# Reading an antibody interface with ribosomal protein uL29

The target is large ribosomal subunit protein uL29 from Mycoplasmatota: MVFKDLKTKSVEELQKLVNDLKAELLTLRFKNRTGQLDQSHKINAVKKDIARALTALVQLKGDK

The starting antibody Fv, numbered sequentially along its heavy (H:) and light (L:) chains, is: VH: QVELVQSGAEVKKPGESLKISCKGSGYSFAFSFVGWVRQAPGKGLEWMGIIDPAESLTRYSPSFQGQVTISADKSISTAYLQWSSLKASDTAMYYCATTLRFSIALGYWGQGTLVTVSS VL: DIALTQPASVSGSPGQSITISCTGTSSDLEKSNSISWYQQHPGKAPKLMIYDVSKRPSGVSNRFSGSKSGNTASLTISGLQAEDEADYYCSSLGSDGTTGVFGGGTKLTVL

Folding the sequences together gives this model.
Amino acid sequence: MVFKDLKTKSVEELQKLVNDLKAELLTLRFKNRTGQLDQSHKINAVKKDIARALTALVQLKGDK
Amino acid sequence: QVELVQSGAEVKKPGESLKISCKGSGYSFAFSFVGWVRQAPGKGLEWMGIIDPAESLTRYSPSFQGQVTISADKSISTAYLQWSSLKASDTAMYYCATTLRFSIALGYWGQGTLVTVSS
Amino acid sequence: DIALTQPASVSGSPGQSITISCTGTSSDLEKSNSISWYQQHPGKAPKLMIYDVSKRPSGVSNRFSGSKSGNTASLTISGLQAEDEADYYCSSLGSDGTTGVFGGGTKLTVL
Repeated sequence: MVFKDLKTKSVEELQKLVNDLKAELLTLRFKNRTGQLDQSHKINAVKKDIARALTALVQLKGDK
Repeated sequence: QVELVQSGAEVKKPGESLKISCKGSGYSFAFSFVGWVRQAPGKGLEWMGIIDPAESLTRYSPSFQGQVTISADKSISTAYLQWSSLKASDTAMYYCATTLRFSIALGYWGQGTLVTVSS
Repeated sequence: DIALTQPASVSGSPGQSITISCTGTSSDLEKSNSISWYQQHPGKAPKLMIYDVSKRPSGVSNRFSGSKSGNTASLTISGLQAEDEADYYCSSLGSDGTTGVFGGGTKLTVL
């Protein structure tokens, strides 16, 4: 995920992206808890993407 | 020594809001998920949803999506179940339960909160 | 999404072994390693008896065992006792891996 691609998104698109990433994070944490997660680095990667999307959302709302 | 203590029974009218609580102790609240389970009078258990308090992440059963809000305040080790507008069909016993440390199974259960919604 | 079917009731005599079945309406149950069983006495909160198909929590009698074959999970109670009379629920995660589902419950009567 590239931050510059996030800057072209609307508030609605960014909010949907954040929601989708949070759903993915919950799935990864469930899999990790049950020993079914084979790529544990994905948890941190998704957390970083959530942070990037939230930063973009805050910047977009702050520009108004 | 894990304990979940739920808020007391509620008697409400249709259309009223309600927020019930589930306070955990004897474990690290951030390491366990909290689930909510409904049981209508004389009926079976219904899985409503779950929250990961560490990340404030929730998942709802499709039957309850948009019908209730699950939240948590990890600073006081408390999870919540909330309705913005109660219906008579919301009359039920509501249990909170926390997962085992290394499983998603609901290992420890609160005593239940009876919610009665009637005119 | 997955639904779990249990018999409405089962019965047995003290000392007997009984088995309660839990069958998925889709093949996703056979892939699930997150199957659990709960006991509920009247007026009480449920109690976890079996988790992750066959594991017992601390404090649960070894008279309770769990297994899975294909799309059917089973709870077996050996040496049946009067206090085993209760409702029993199976549970599993649905196909999305995060949504839980309960079976309809089975009333066990000890005669």

Every structure and binding outcome here is a computed prediction, not a measurement.

## The CDR3 loops around target Phe30

Does L:Thr98Val damage the interface between this binder and the target?

Prediction: No, it likely benefits binding. In CDR-L3, both threonine and valine rest against target Leu26, Thr27 and Phe30. Valine keeps the branched shape but replaces a hydroxyl with a methyl, which probably suits this largely nonpolar helical surface. This variant becomes the current lead.

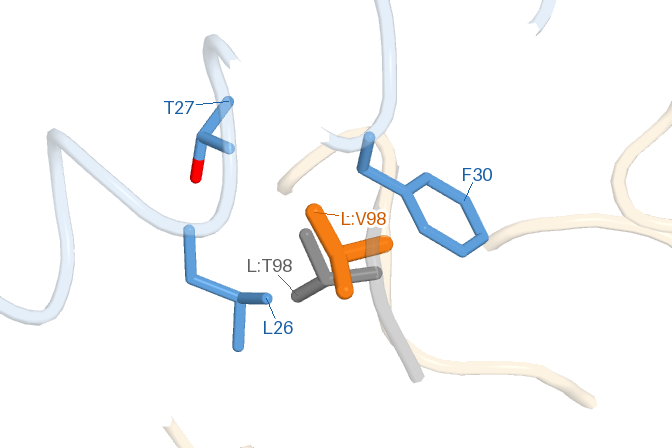
L:Thr98Val beside target Leu26, Thr27 and Phe30, with the old side chain gray, the new one orange and target residues blue. In every panel, a dashed line is a polar contact in that particular model; the text follows the consensus of the predictions, so the two can differ.

Is H:Phe102Gly affinity-enhancing, affinity-reducing or neutral?

Prediction: Affinity-enhancing. This CDR-H3 position only grazes target Arg33 and Thr34 with either residue. H:Ile50 loses contact with target Phe30, and the H:Arg101 backbone loses a hydrogen bond to Arg33, so the contacts do not explain the gain. Perhaps the loop settles more easily with glycine. The edit joins the current lead.

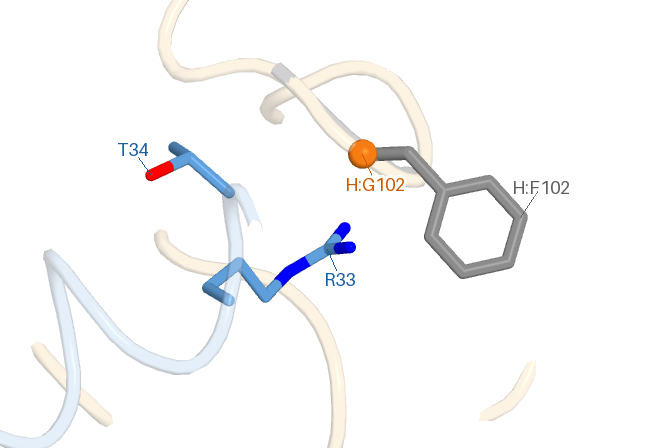
H:Phe102Gly beside target Arg33 and Thr34.

Is the L:Val98Thr variant predicted to be the better binder?

Prediction: No, it is predicted to be far worse. The restored threonine keeps valine's contacts with target Thr27 and Phe30 but no longer reaches Leu26. A hydroxyl is costly to bury without a partner, and both directions of this swap suggest a preference for a nonpolar group. Valine stays.

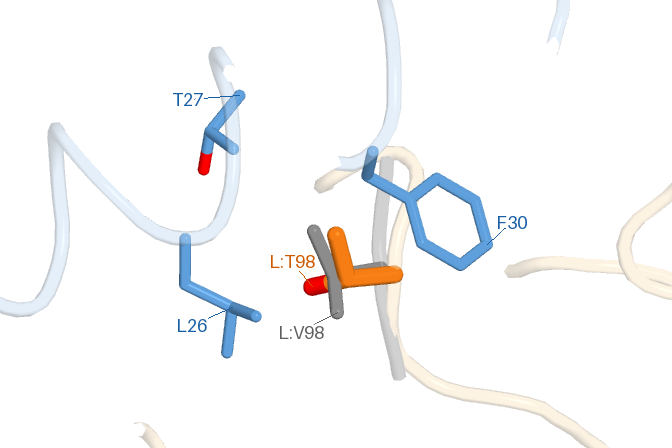
L:Val98Thr beside target Leu26, Thr27 and Phe30.

Does H:Ile104Leu do anything to binding at all?

Prediction: Yes, it weakens it sharply. Isoleucine in CDR-H3 lies against target Phe30, whereas the leucine variant cannot be placed reliably on the target. The two residues are the same size but branch differently, so leucine may put bulk where there is little room. The edit is dropped.

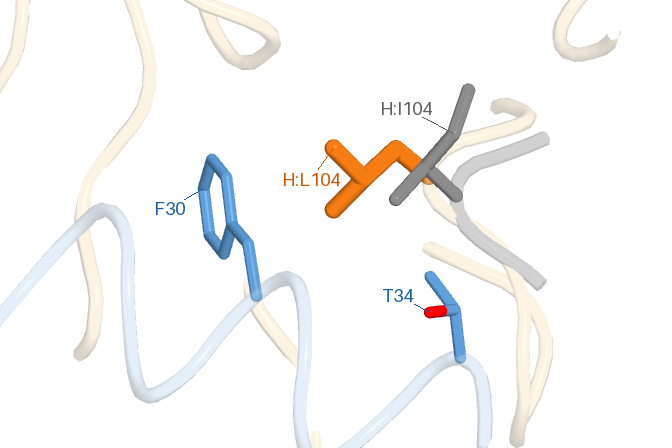
H:Ile104Leu beside target Phe30 and Thr34.

## The helical face from target Leu26 to Arg33

Would H:Thr58Trp harm the interface?

Prediction: No, binding likely holds. Either residue at this CDR-H2 position merely brushes target Leu26. Elsewhere, H:Ile50 regains target Phe30 and the H:Ser103 backbone bonds to Arg33, while H:Arg59 loses a hydrogen bond to Thr27. The large ring is probably tolerated because it lies outside the closely packed surface. The current lead keeps threonine.

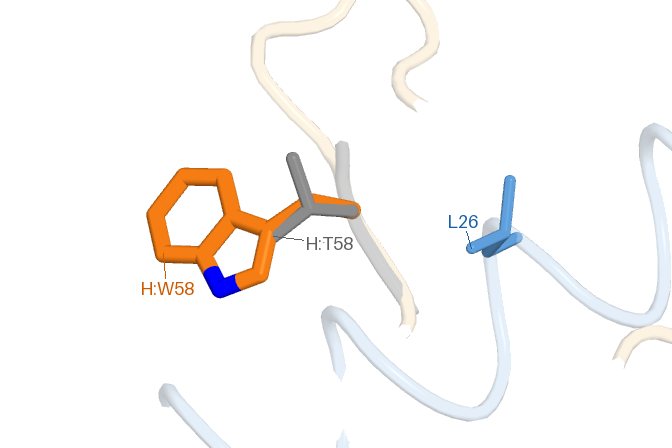
H:Thr58Trp beside target Leu26.

How would you classify H:Phe33Trp: affinity-enhancing, affinity-reducing or neutral?

Prediction: Strongly affinity-reducing. This CDR-H1 phenylalanine nestles among target Leu26, Arg29, Phe30 and Arg33, and with tryptophan no dependable bound structure emerges. A ring surrounded by successive helical turns probably has little room to grow, even if it remains aromatic. Phenylalanine stays.

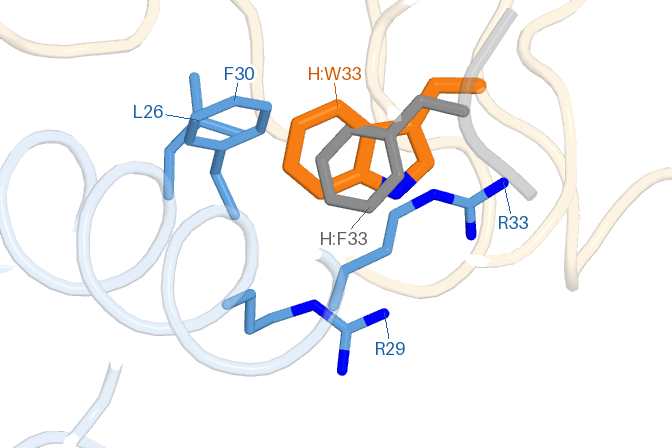
H:Phe33Trp beside target Leu26, Arg29, Phe30 and Arg33.

Is L:Val98Gln expected to bind better than the current lead?

Prediction: No, much worse. Valine covers target Leu26, Thr27 and Phe30, but the glutamine variant's placement is too uncertain to assign contacts. Glutamine is longer and polar, and together with threonine it suggests that this site favors a compact hydrocarbon. Valine is retained.

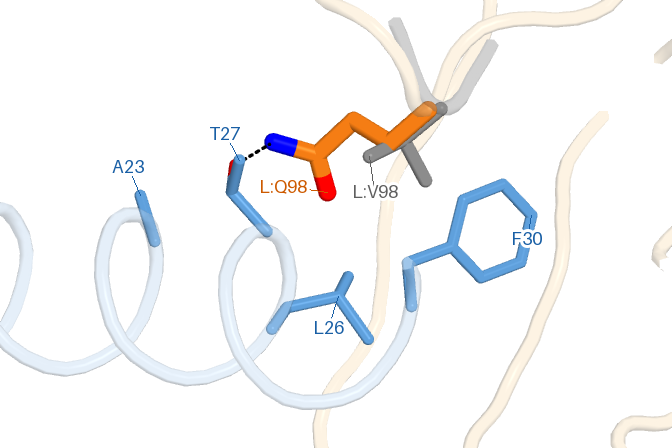
L:Val98Gln beside target Ala23, Leu26, Thr27 and Phe30.

Does H:Arg101Ser have any effect on binding?

Prediction: Not really, it is neutral. Arginine in CDR-H3 makes only glancing contact with target Arg33, as does serine. Removing a positive charge near another might seem helpful, but these side chains probably interact too little for it to matter. The current lead is unchanged.

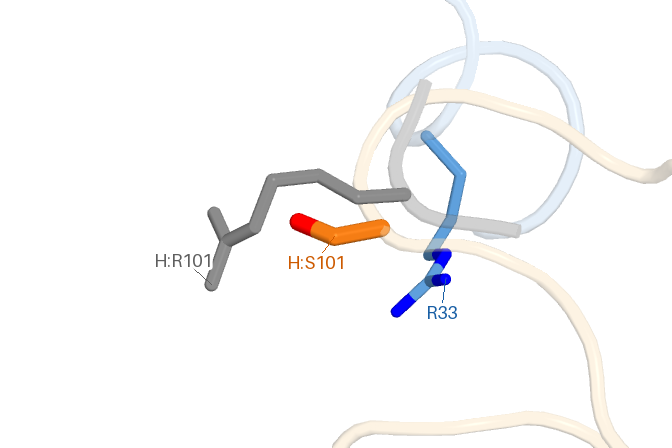
H:Arg101Ser beside target Arg33.

## CDR-H2 beside target Lys22 and Leu25

Does H:Leu57Gly damage the interface?

Prediction: Yes, binding likely suffers badly. Leucine fits against target Lys22, Leu25 and Leu26, while glycine only skims Lys22 and Leu26. The neighbors rearrange: H:Ile50 picks up target Leu26 and Phe30, and H:Asp52 meets Leu26, but H:Phe33 loses Arg33 and H:Arg59 loses Leu26. The new contacts apparently cannot replace leucine's cover of this hydrophobic patch. Leucine stays.

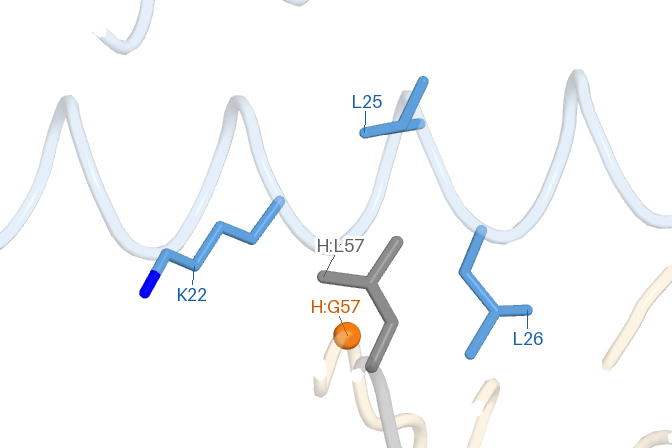
H:Leu57Gly beside target Lys22, Leu25 and Leu26.

## The rim near target Arg33 and Lys31

Should H:Leu100Asp be classed as affinity-enhancing, affinity-reducing or neutral?

Prediction: Neutral. This CDR-H3 leucine hydrogen-bonds to target Arg33 through its backbone, whereas aspartate has no lasting target contact. H:Gly102 gains a bond between its backbone and that of Arg33, and L:Val98 loses target Leu26. One backbone bond may stand in for another, and the leucine side chain seems to add little. The edit is not carried forward.

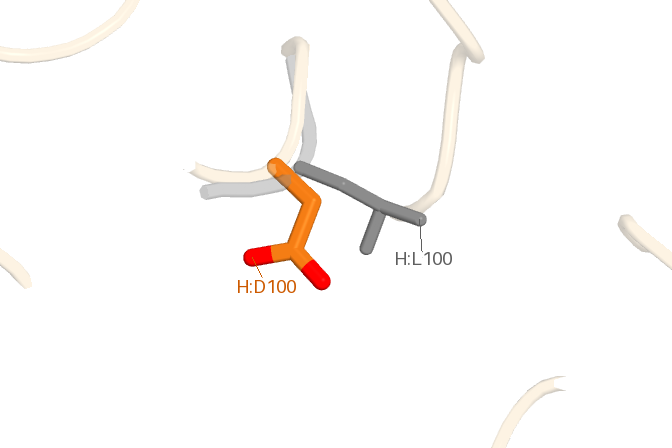
Close-up of H:Leu100Asp, with no target residue near enough to be drawn.

Is the H:Arg101Asp variant predicted to be the better binder?

Prediction: No, it is comparable. Where arginine hardly meets target Arg33, aspartate forms a salt bridge with it. The H:Thr99 backbone also bonds to Arg33, while L:Val98 loses target Leu26. A salt bridge at the rim may only repay the cost of taking its charges away from water. The current lead keeps arginine.

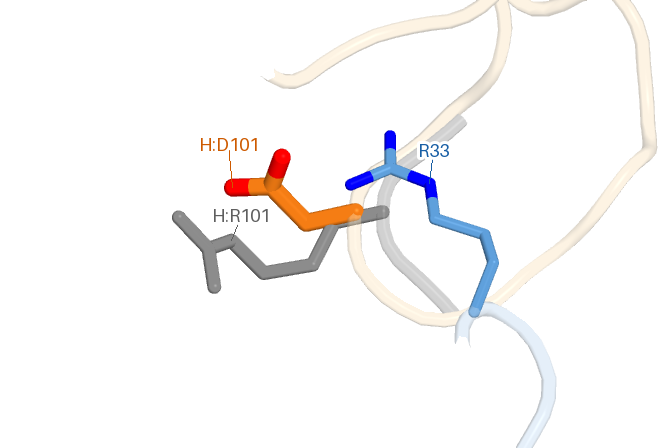
H:Arg101Asp beside target Arg33.

Does H:Arg101Glu change binding at all?

Prediction: Not appreciably. Glutamate, like arginine, stays at the fringe of target Arg33 and forms no salt bridge. Positive, uncharged and negative residues all fare alike here, suggesting that this side chain contributes little. The edit is set aside.

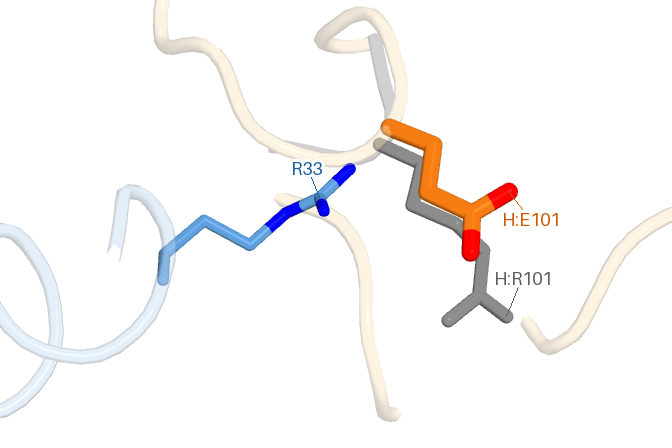
H:Arg101Glu beside target Arg33.

Would L:Gly97Glu hurt the interface?

Prediction: No, binding likely stays about the same. Glycine in CDR-L3 lightly touches target Phe30, whereas glutamate lies along Lys31 and forms a salt bridge with it. H:Ile50 also regains target Phe30. Again a new charge pair brings no clear predicted benefit, perhaps because a flexible, well-hydrated side chain is costly to pin down. Glycine stays.

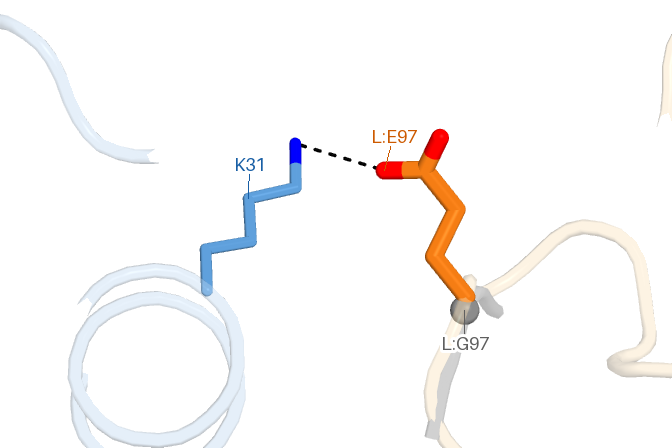
L:Gly97Glu beside target Lys31.

## Heavy-chain contacts along the target helix

Is H:Ile104Ala affinity-enhancing, affinity-reducing or neutral?

Prediction: Strongly affinity-enhancing. Isoleucine contacts target Phe30, yet the smaller alanine contacts both Phe30 and Thr34. H:Ile50 returns to Phe30, H:Gly102 bonds backbone to backbone with target Arg33, and the L:Gly97 backbone bonds to Gln36, although L:Val98 loses Leu26.

Less bulk probably lets the CDR3 loops sit closer to the target. A cramped site would also account for leucine's poor showing at this position. This variant becomes the current lead.

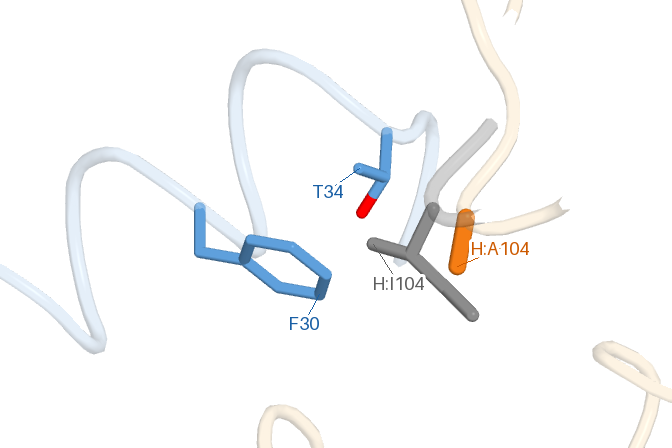
H:Ile104Ala beside target Phe30 and Thr34.

Is H:Leu57Trp expected to make a better binder?

Prediction: No, a far worse one. Leucine in CDR-H2 spans target Lys22, Leu25 and Leu26, but tryptophan keeps only Leu25. The losses spread to CDR-H1, where H:Phe31 gives up its backbone bond to target Arg33 and H:Phe33 loses Leu26 and Arg29. The bulky ring may wedge the helix away. Since glycine also fares badly, the site seems to call for a medium-sized side chain. Leucine stays.

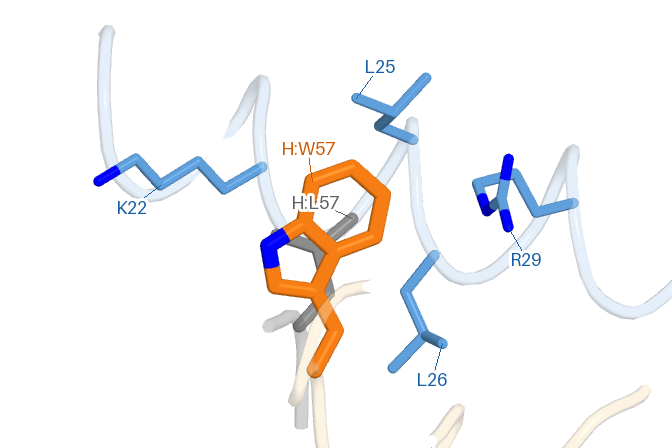
H:Leu57Trp beside target Lys22, Leu25, Leu26 and Arg29.

## The interface as a whole

The best design in the series combines L:Thr98Val, H:Phe102Gly and H:Ile104Ala. It is predicted to bind far better than the start, with a confidently modeled interface.

Its sequence is: VH: QVELVQSGAEVKKPGESLKISCKGSGYSFAFSFVGWVRQAPGKGLEWMGIIDPAESLTRYSPSFQGQVTISADKSISTAYLQWSSLKASDTAMYYCATTLRGSAALGYWGQGTLVTVSS VL: DIALTQPASVSGSPGQSITISCTGTSSDLEKSNSISWYQQHPGKAPKLMIYDVSKRPSGVSNRFSGSKSGNTASLTISGLQAEDEADYYCSSLGSDGVTGVFGGGTKLTVL

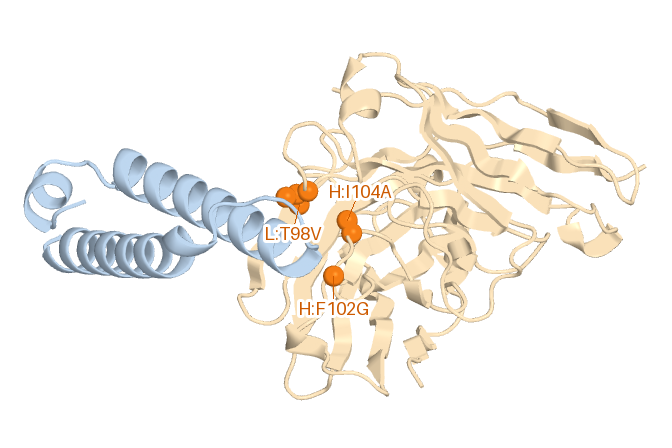
The whole final complex, with the target pale blue, the binder pale orange and side chains that differ from the start as orange spheres.

The predictions favor closely fitted nonpolar side chains along the target helix from Lys22 to Thr34. That means phenylalanine at H:33 among target Leu26, Arg29, Phe30 and Arg33, leucine at H:57 over Lys22, Leu25 and Leu26, and valine at L:98 against Thr27 and Phe30. In CDR-H3 they favor small residues, with glycine at H:102 and alanine at H:104.

Other modeled contacts support this core, though no variant edits them directly. H:Ile50 and L:Leu93 help enclose target Phe30, H:Asp52 and H:Glu55 form salt bridges with target Arg29 and Lys47 respectively, and H:Arg59 hydrogen-bonds to target Thr27 and the backbone of Ala23.

The predictions argue against tryptophan at H:33 or H:57, stripping the side chain from H:57, polar groups at L:98 and bulk at H:104. Acidic residues at H:100, H:101 or L:97 are tolerated but bring no clear predicted gain. Among these variants, the size and shape of the side chains facing the helix matter more than extra charge at the rim.